Mutations in a minibinder against an ADF-H domain-containing protein

The target, an ADF-H domain-containing protein from Dikarya, or possibly one domain of it: MSGLDAPEVAAAYDAVRSDKDETNWLLISYASAVGNKLSLTKTGTGGLSELVKELDDGQVQYGYVRVEYANDKESTRVKFVLVVWIGESTKVMRKARVSIESGDVKRQLAHHSIAVTTGDRGELDERDIVTRLRKAGGADYNGGRG

The starting binder, 72 residues long: DYADEAKYNKEQFDHLIRMMIKLQIQALAKAKRRAKEQGWSEEEYQRRVKKLNDDFEENMAIMKAMKKRQLQ

Predicted structure:
């Protein structure tokens, strides 16, 4: 397997999903420049903005983050976002393989409302992500999703 | 050794090769745009284009060799 079946990956995934754990993001990175083995490299409690600080322009990385936002004046929603990070300096062969290898990550981290593929930190602004999450809720109602 | 090498079928290799070409075209277009926006000298622009093309040819050779090994 590509390393996604390691116990620490499952444990981090469960932690991010838990209402009782302060861990709210995890980062999975390739173990080497040439293989396809993935490993858990970091977790944190500082949300999407903290995760974004850990992204490397030279790598493909996979982030999974808990996002909370107001549904209306009296309720909040909790949603989970998969970030498929393709750093702009990443080798072209690694970039090309994302279209196949991200599927394994999506299946392992299956509970997410959207997957955002980007190499631009500006596309990971929390307000923009919340807007996408609101649209995905409408799109999920109609069956369309990314 | 190739033991830890990712395994792909023929359709996946063909897809990967098409994606690599698409990404190279996009990278070259981006370099041209960035050269104008950031005022790169012609020497700086040509150096970056050469690096992009050299890296691409190396990676494509690796991908095609992998395809040949796995689809024998």
């Amino acid at each position: 397997m590509s390393g996604l079946d390691a116990p620490e990956v499952a444990a981090a995934y469960d932690a991010v999903r838990s209402d009782k754990d302060e861990t709210n993001w995890l980062l999975i990175s390739y173990a080497s420049a040439v293989g396809n083995k993935l490993s858990l490299t970091k977790t944190g409690t500082g949300g999407l903005s903290e995760l974004v600080k850990e992204l490397d322009d030279g790598q493909v990385q996979y982030g999974y983050v808990r996002v909370e936002y107001a549904n209306d004046k009296e309720s909040t929603r909790v949603k989970f976002v998969l970030v498929v990070w393709i750093g702009e300096s990443t080798k072209v062969m690694r970039k090309a393989r994302v279209s196949i290898e991200s599927g394994d990550v999506k299946r392992q981290l299956a509970h997410h409302s959207i997957a955002v593929t980007t190499g631009d930190r500006g596309e990971l602004d929390e307000r923009d992500i919340v807007t996408r999450l609101r649209k995905a809720g409408g799109a999920d109602y109609n069956g369309g999703r990314g | 050794d190739y033991a830890d090498e990712a395994k792909y079928n023929k359709e996946q290799f063909d897809h990967l090769i098409r994606m690599m070409i698409k990404l190279q075209i996009q990278a070259l277009a981006k370099a041209k745009r960035r050269a104008k926006e950031q005022g790169w000298s012609e020497e700086e622009y040509q150096r970056r284009v050469k690096k992009l093309n050299d890296d691409f040819e190396e990676n494509m050779a690796i991908m095609k060799a992998m395809k040949k090994r796995q689809l024998q």

The site centres on a helical stretch of the target, where nonpolar V92, M93, A96 and I100 lie among K95, R97, S99 and E101. Target loops add G35, N36, E88 and K91. The binder meets this surface with its N-terminal loop and two helices. Every structure and binding outcome here comes from computation, not measurement. Each variant is compared with the baseline, meaning the best design so far.

The mutation Y8F, in the binder's N-terminal loop, has little consequence: predicted binding holds. Y8 hydrogen-bonds to target R97 and E101 and rests against I100. Phenylalanine gives up those bonds but lies against R97 and I100, suggesting that the hydroxyl is dispensable. The baseline keeps Y8.

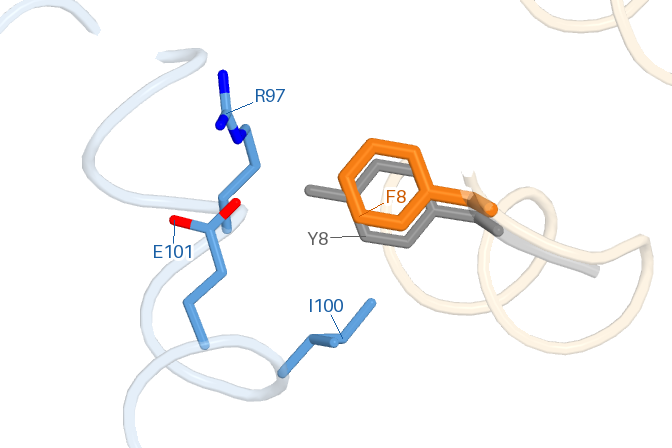
Y8F beside target R97, I100 and E101, with the old side chain in gray, the new one in orange and target residues in blue. Dashes in these pictures mark polar contacts in a single prediction; only those that persist from model to model count as bonds in the text.

The variant containing Q12L, in helix 1, is predicted to bind far more loosely and is dropped. Binder Q12 sits against target I100, which might seem a good partner for leucine, yet the variant cannot be placed reliably on the target. Glutamine's polar end may matter, although its contact does not show why.

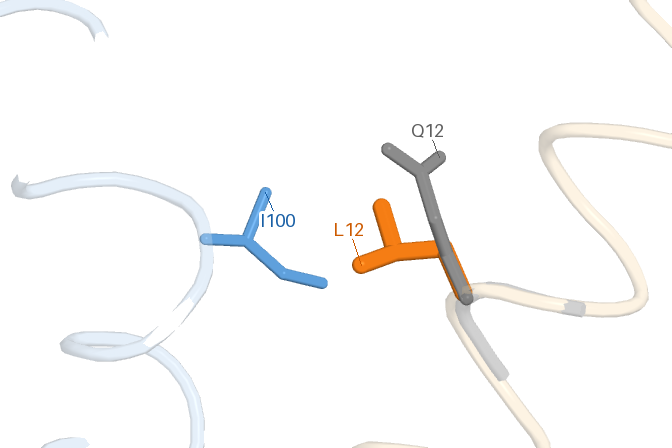
Q12L laid onto the baseline's pose, near target I100.

Introduced into helix 2, M63W is neutral for modelled binding. Binder M63 touches target M93, and the larger tryptophan keeps that contact while also reaching R97. There appears to be room for bulk here but little reward for it, and M63 stays.

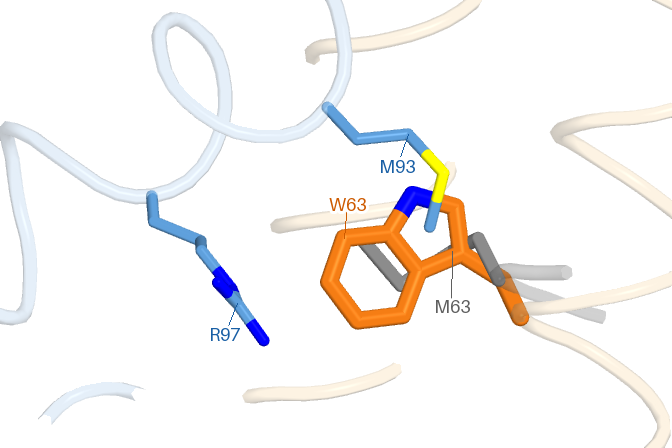
M63W with target M93 and R97.

With W40M, in a binder loop, predicted binding improves. Neither side chain has a lasting contact with the target. Elsewhere, binder R34 gains a salt bridge to target E88 and binder D55 meets target K91, while binder H15 loses touch with target I100. The benefit is presumably indirect, perhaps through the way the helices settle. W40M enters the baseline.

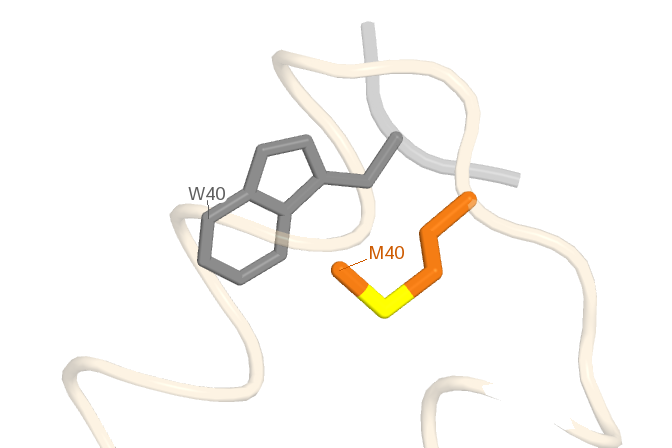
W40M, with no target residue near enough to draw.

The sequence carrying Y8L is expected to bind far more weakly and is set aside. Whereas tyrosine engages target R97, I100 and E101, the leucine variant has no dependable modelled placement. Since phenylalanine is tolerated in the starting design, the likely requirement is an aromatic ring, whose broad, flat face a branched side chain cannot supply.

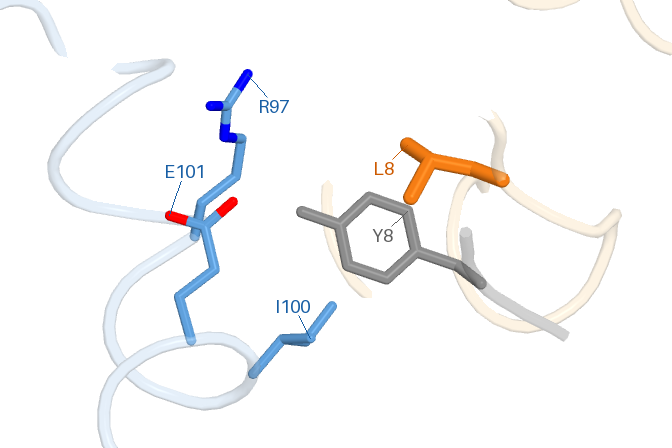
Y8L with target R97, I100 and E101.

Placed in the N-terminal loop, A6Q is a large setback for predicted binding. Alanine and glutamine both lie against target N36, so the contacts do not account for the loss. A long polar side chain may be harder to accommodate than a methyl group. A6 is retained.

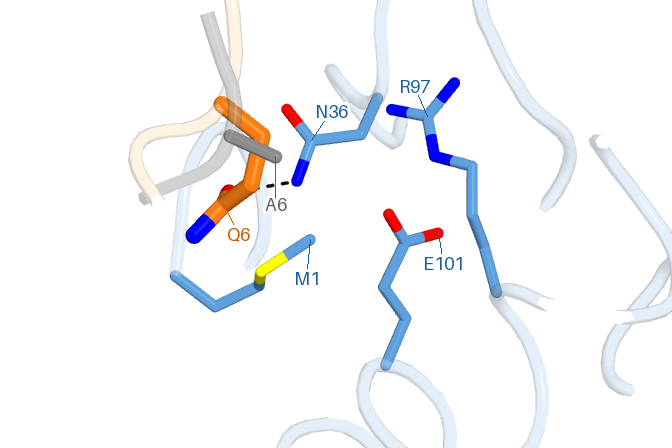
A6Q with target M1, N36, R97 and E101.

For A6N, at the same position, the computed result is that binding worsens. Asparagine still touches target N36 and adds a hydrogen bond to E101, and binder H15 regains target I100. However, binder Y8 loses its hydrogen bond to target R97, and binder D55 parts from target K91. Both amides fare worse than alanine, which suggests that small size is worth more here than an added polar contact. The baseline is unchanged.

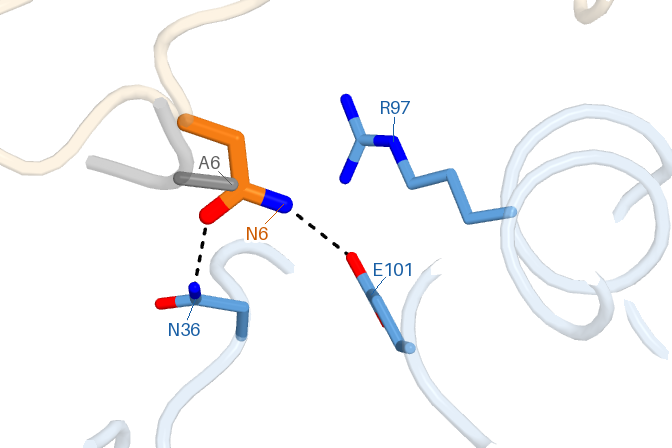
A6N with target N36, R97 and E101.

The variant containing L23I, in helix 1, is predicted to bind more tightly. Like leucine, isoleucine nestles against target V92, K95 and A96, and binder N59 now reaches V92 as well. Branching nearer the backbone may fit this largely nonpolar patch better and let helix 2 settle closer. L23I joins W40M in the baseline.

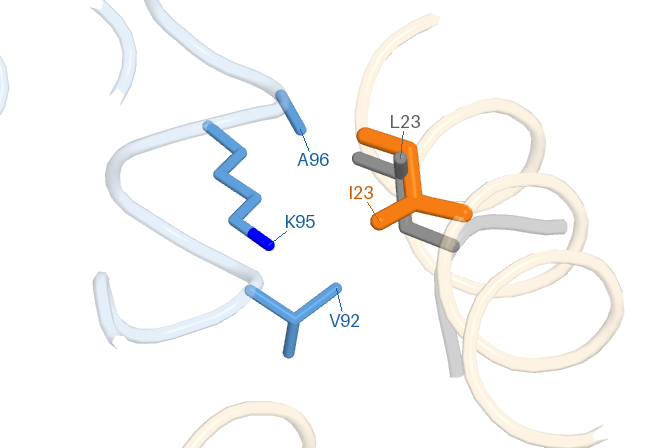
L23I with target V92, K95 and A96.

Made in helix 2, E58D is a neutral change for predicted binding. Neither acid contacts the target consistently, so shortening the side chain while keeping its charge probably disturbs little. It is not carried forward.

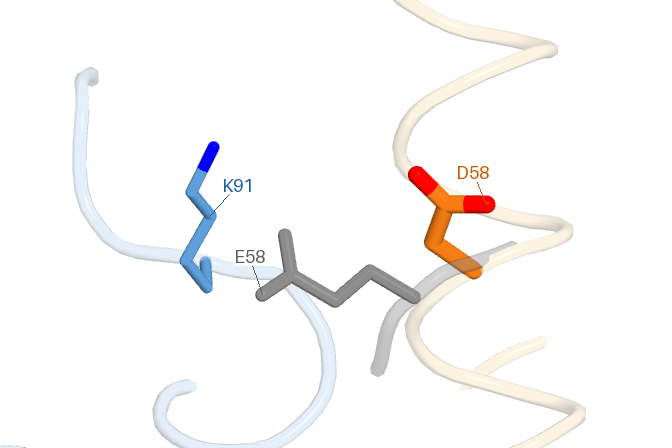
E58D near target K91.

With I62L, also in helix 2, modelled binding holds. Binder I62 presses against target M93, whereas leucine only grazes it. Close contact from this position seems optional, perhaps because other binder residues also cover M93. The baseline keeps I62.

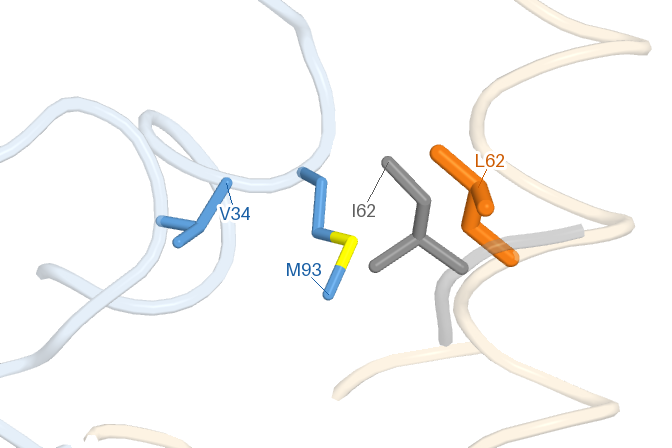
I62L with target V34 and M93.

The sequence containing Q12L, this time on the L23I/W40M baseline, is again predicted to bind far more loosely. Glutamine lies against target I100, while the leucine variant once more has no trustworthy position on the target. The intervening mutations do not appear to relax the preference for Q12, which stays.

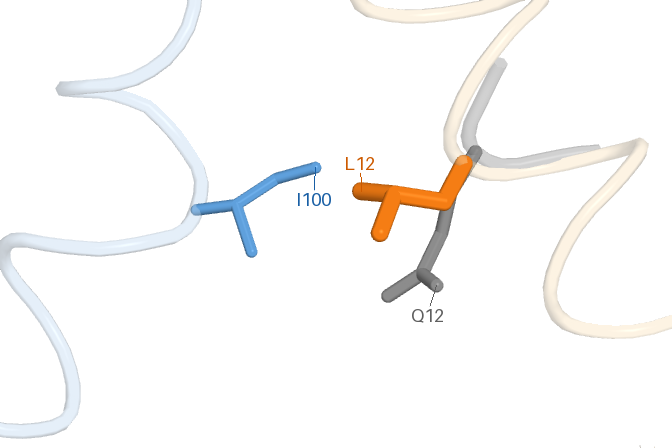
Q12L laid onto the L23I/W40M pose, near target I100.

Introduced into helix 2, N59Q is an improvement for predicted binding. Binder N59 touches target V92 and M93 and hydrogen-bonds to the M93 backbone. Glutamine preserves all of this and also reaches target K91, although binder D55 loses a salt bridge to that lysine. The extra methylene plausibly extends the packing while leaving the amide within reach of the backbone. N59Q is added to the baseline.

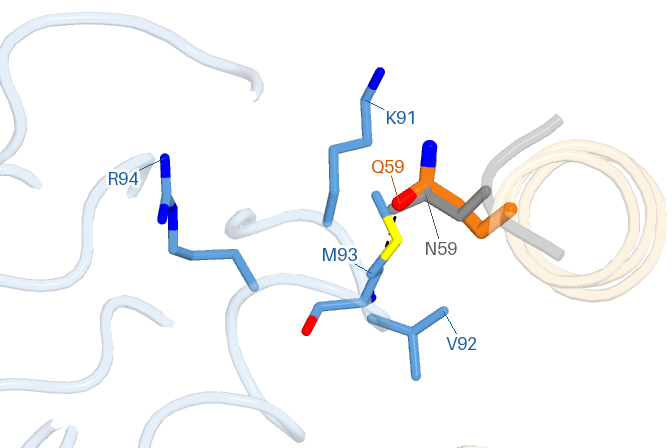
N59Q with target K91, V92, M93 and R94.

For D4S, in the N-terminal loop, the prediction is that binding holds. Aspartate and serine both merely brush target G35 and N36, so the negative charge seems to contribute little. D4 remains.

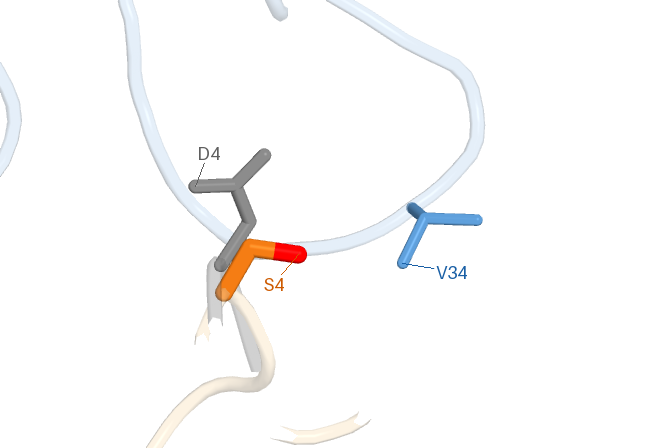
D4S near target V34.

The variant carrying D54E, in helix 2, is expected to bind about as tightly as the baseline. The charge is conserved and neither residue engages the target persistently, which may explain the indifference. The mutation is not kept.

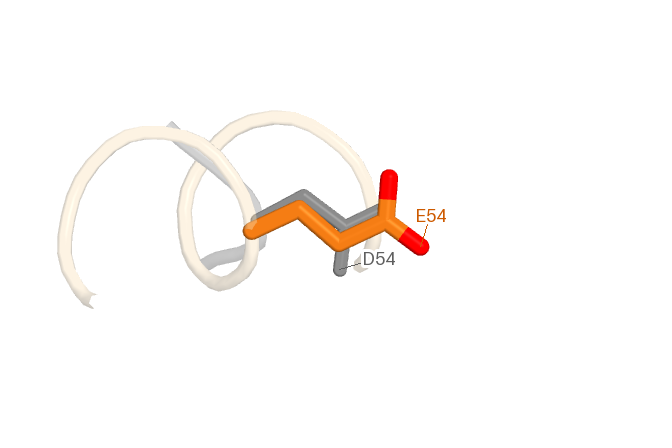
D54E, with no target residue near enough to draw.

Put into helix 1, I23R is a large setback for modelled binding and is discarded. Isoleucine sits on target V92, K95 and A96, but with arginine the binder docks differently. R23 lies against target I100 and forms a salt bridge with D104, close to the like charge of target R107. A long, charged side chain probably suits the original patch poorly, and the new salt bridge does not appear to compensate.

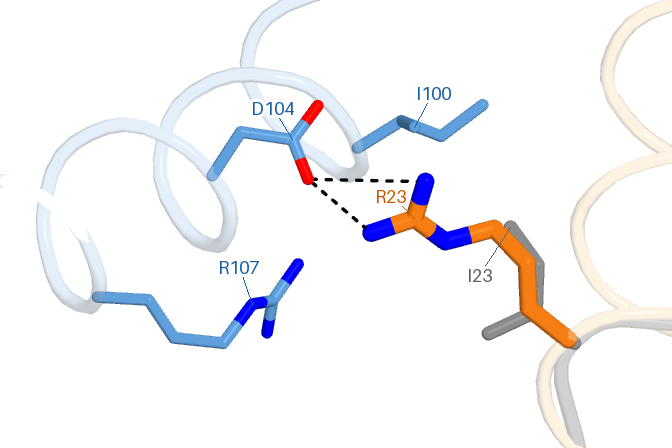
I23R with target I100, D104 and R107, the old binder laid onto the new pose.

With L16P, in helix 1, predicted binding worsens sharply. Leucine spans target A96, R97 and I100, and proline no longer reaches A96. Binder Q12 gains hydrogen bonding to target R97 and binder M20 picks up target A96. In the binder's loop, however, A6 leaves target N36, and Y8 loses its bond to target R97 and its contact with I100. Proline is shorter and lacks the backbone NH that a helix relies on, so it may distort helix 1 and displace the loop. L16 is retained.

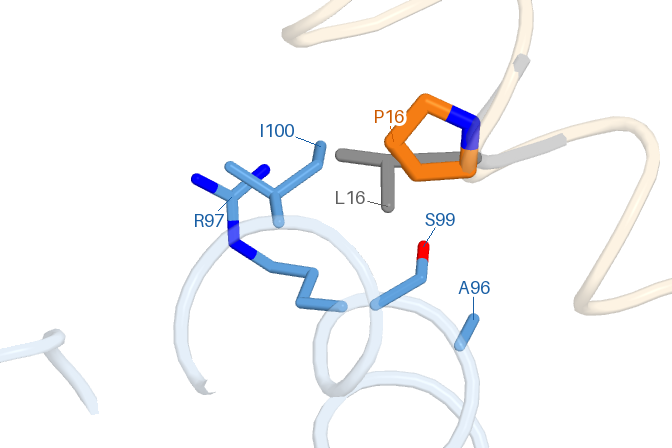
L16P with target A96, R97, S99 and I100.

The best design overall is L23I/W40M/N59Q, which has a confidently modelled interface and is predicted to bind far better than the starting binder.

Its sequence: DYADEAKYNKEQFDHLIRMMIKIQIQALAKAKRRAKEQGMSEEEYQRRVKKLNDDFEEQMAIMKAMKKRQLQ

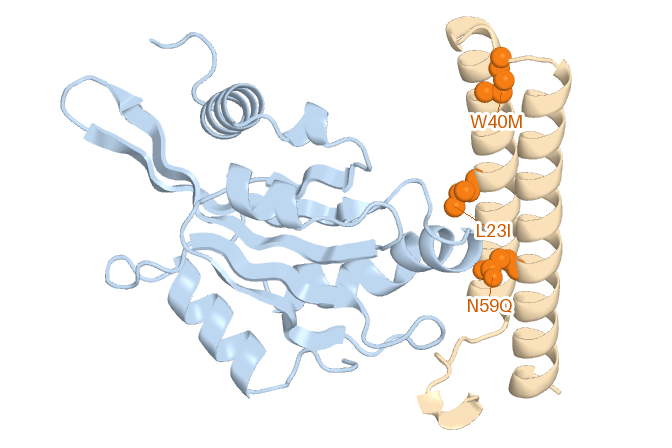
The whole final complex, with the target in pale blue, the binder in pale orange and the side chains changed by L23I/W40M/N59Q as orange spheres.

Against this target, the predictions favor a binder whose helix 1 lays nonpolar L16, M19, M20 and I23 along target V92, M93, A96 and I100, with isoleucine preferred to leucine at position 23. Near target I100 and N36, they favor an aromatic ring at binder position 8, glutamine at 12 and a small residue such as alanine at 6. In helix 2, glutamine at 59 combines packing with a hydrogen bond to the target's M93 backbone, and away from the interface methionine is preferred to tryptophan at 40. Binder H15 hydrogen-bonds to target S99, and binder K30 and R34 pair with target E88, but these positions, like 19 and 20, are untested by mutation.

The substitutions tried at binder positions 4, 54, 58, 62 and 63 make little predicted difference. What the predictions disfavor is an amide side chain at 6, leucine at 8 or 12, proline at 16 and arginine at 23.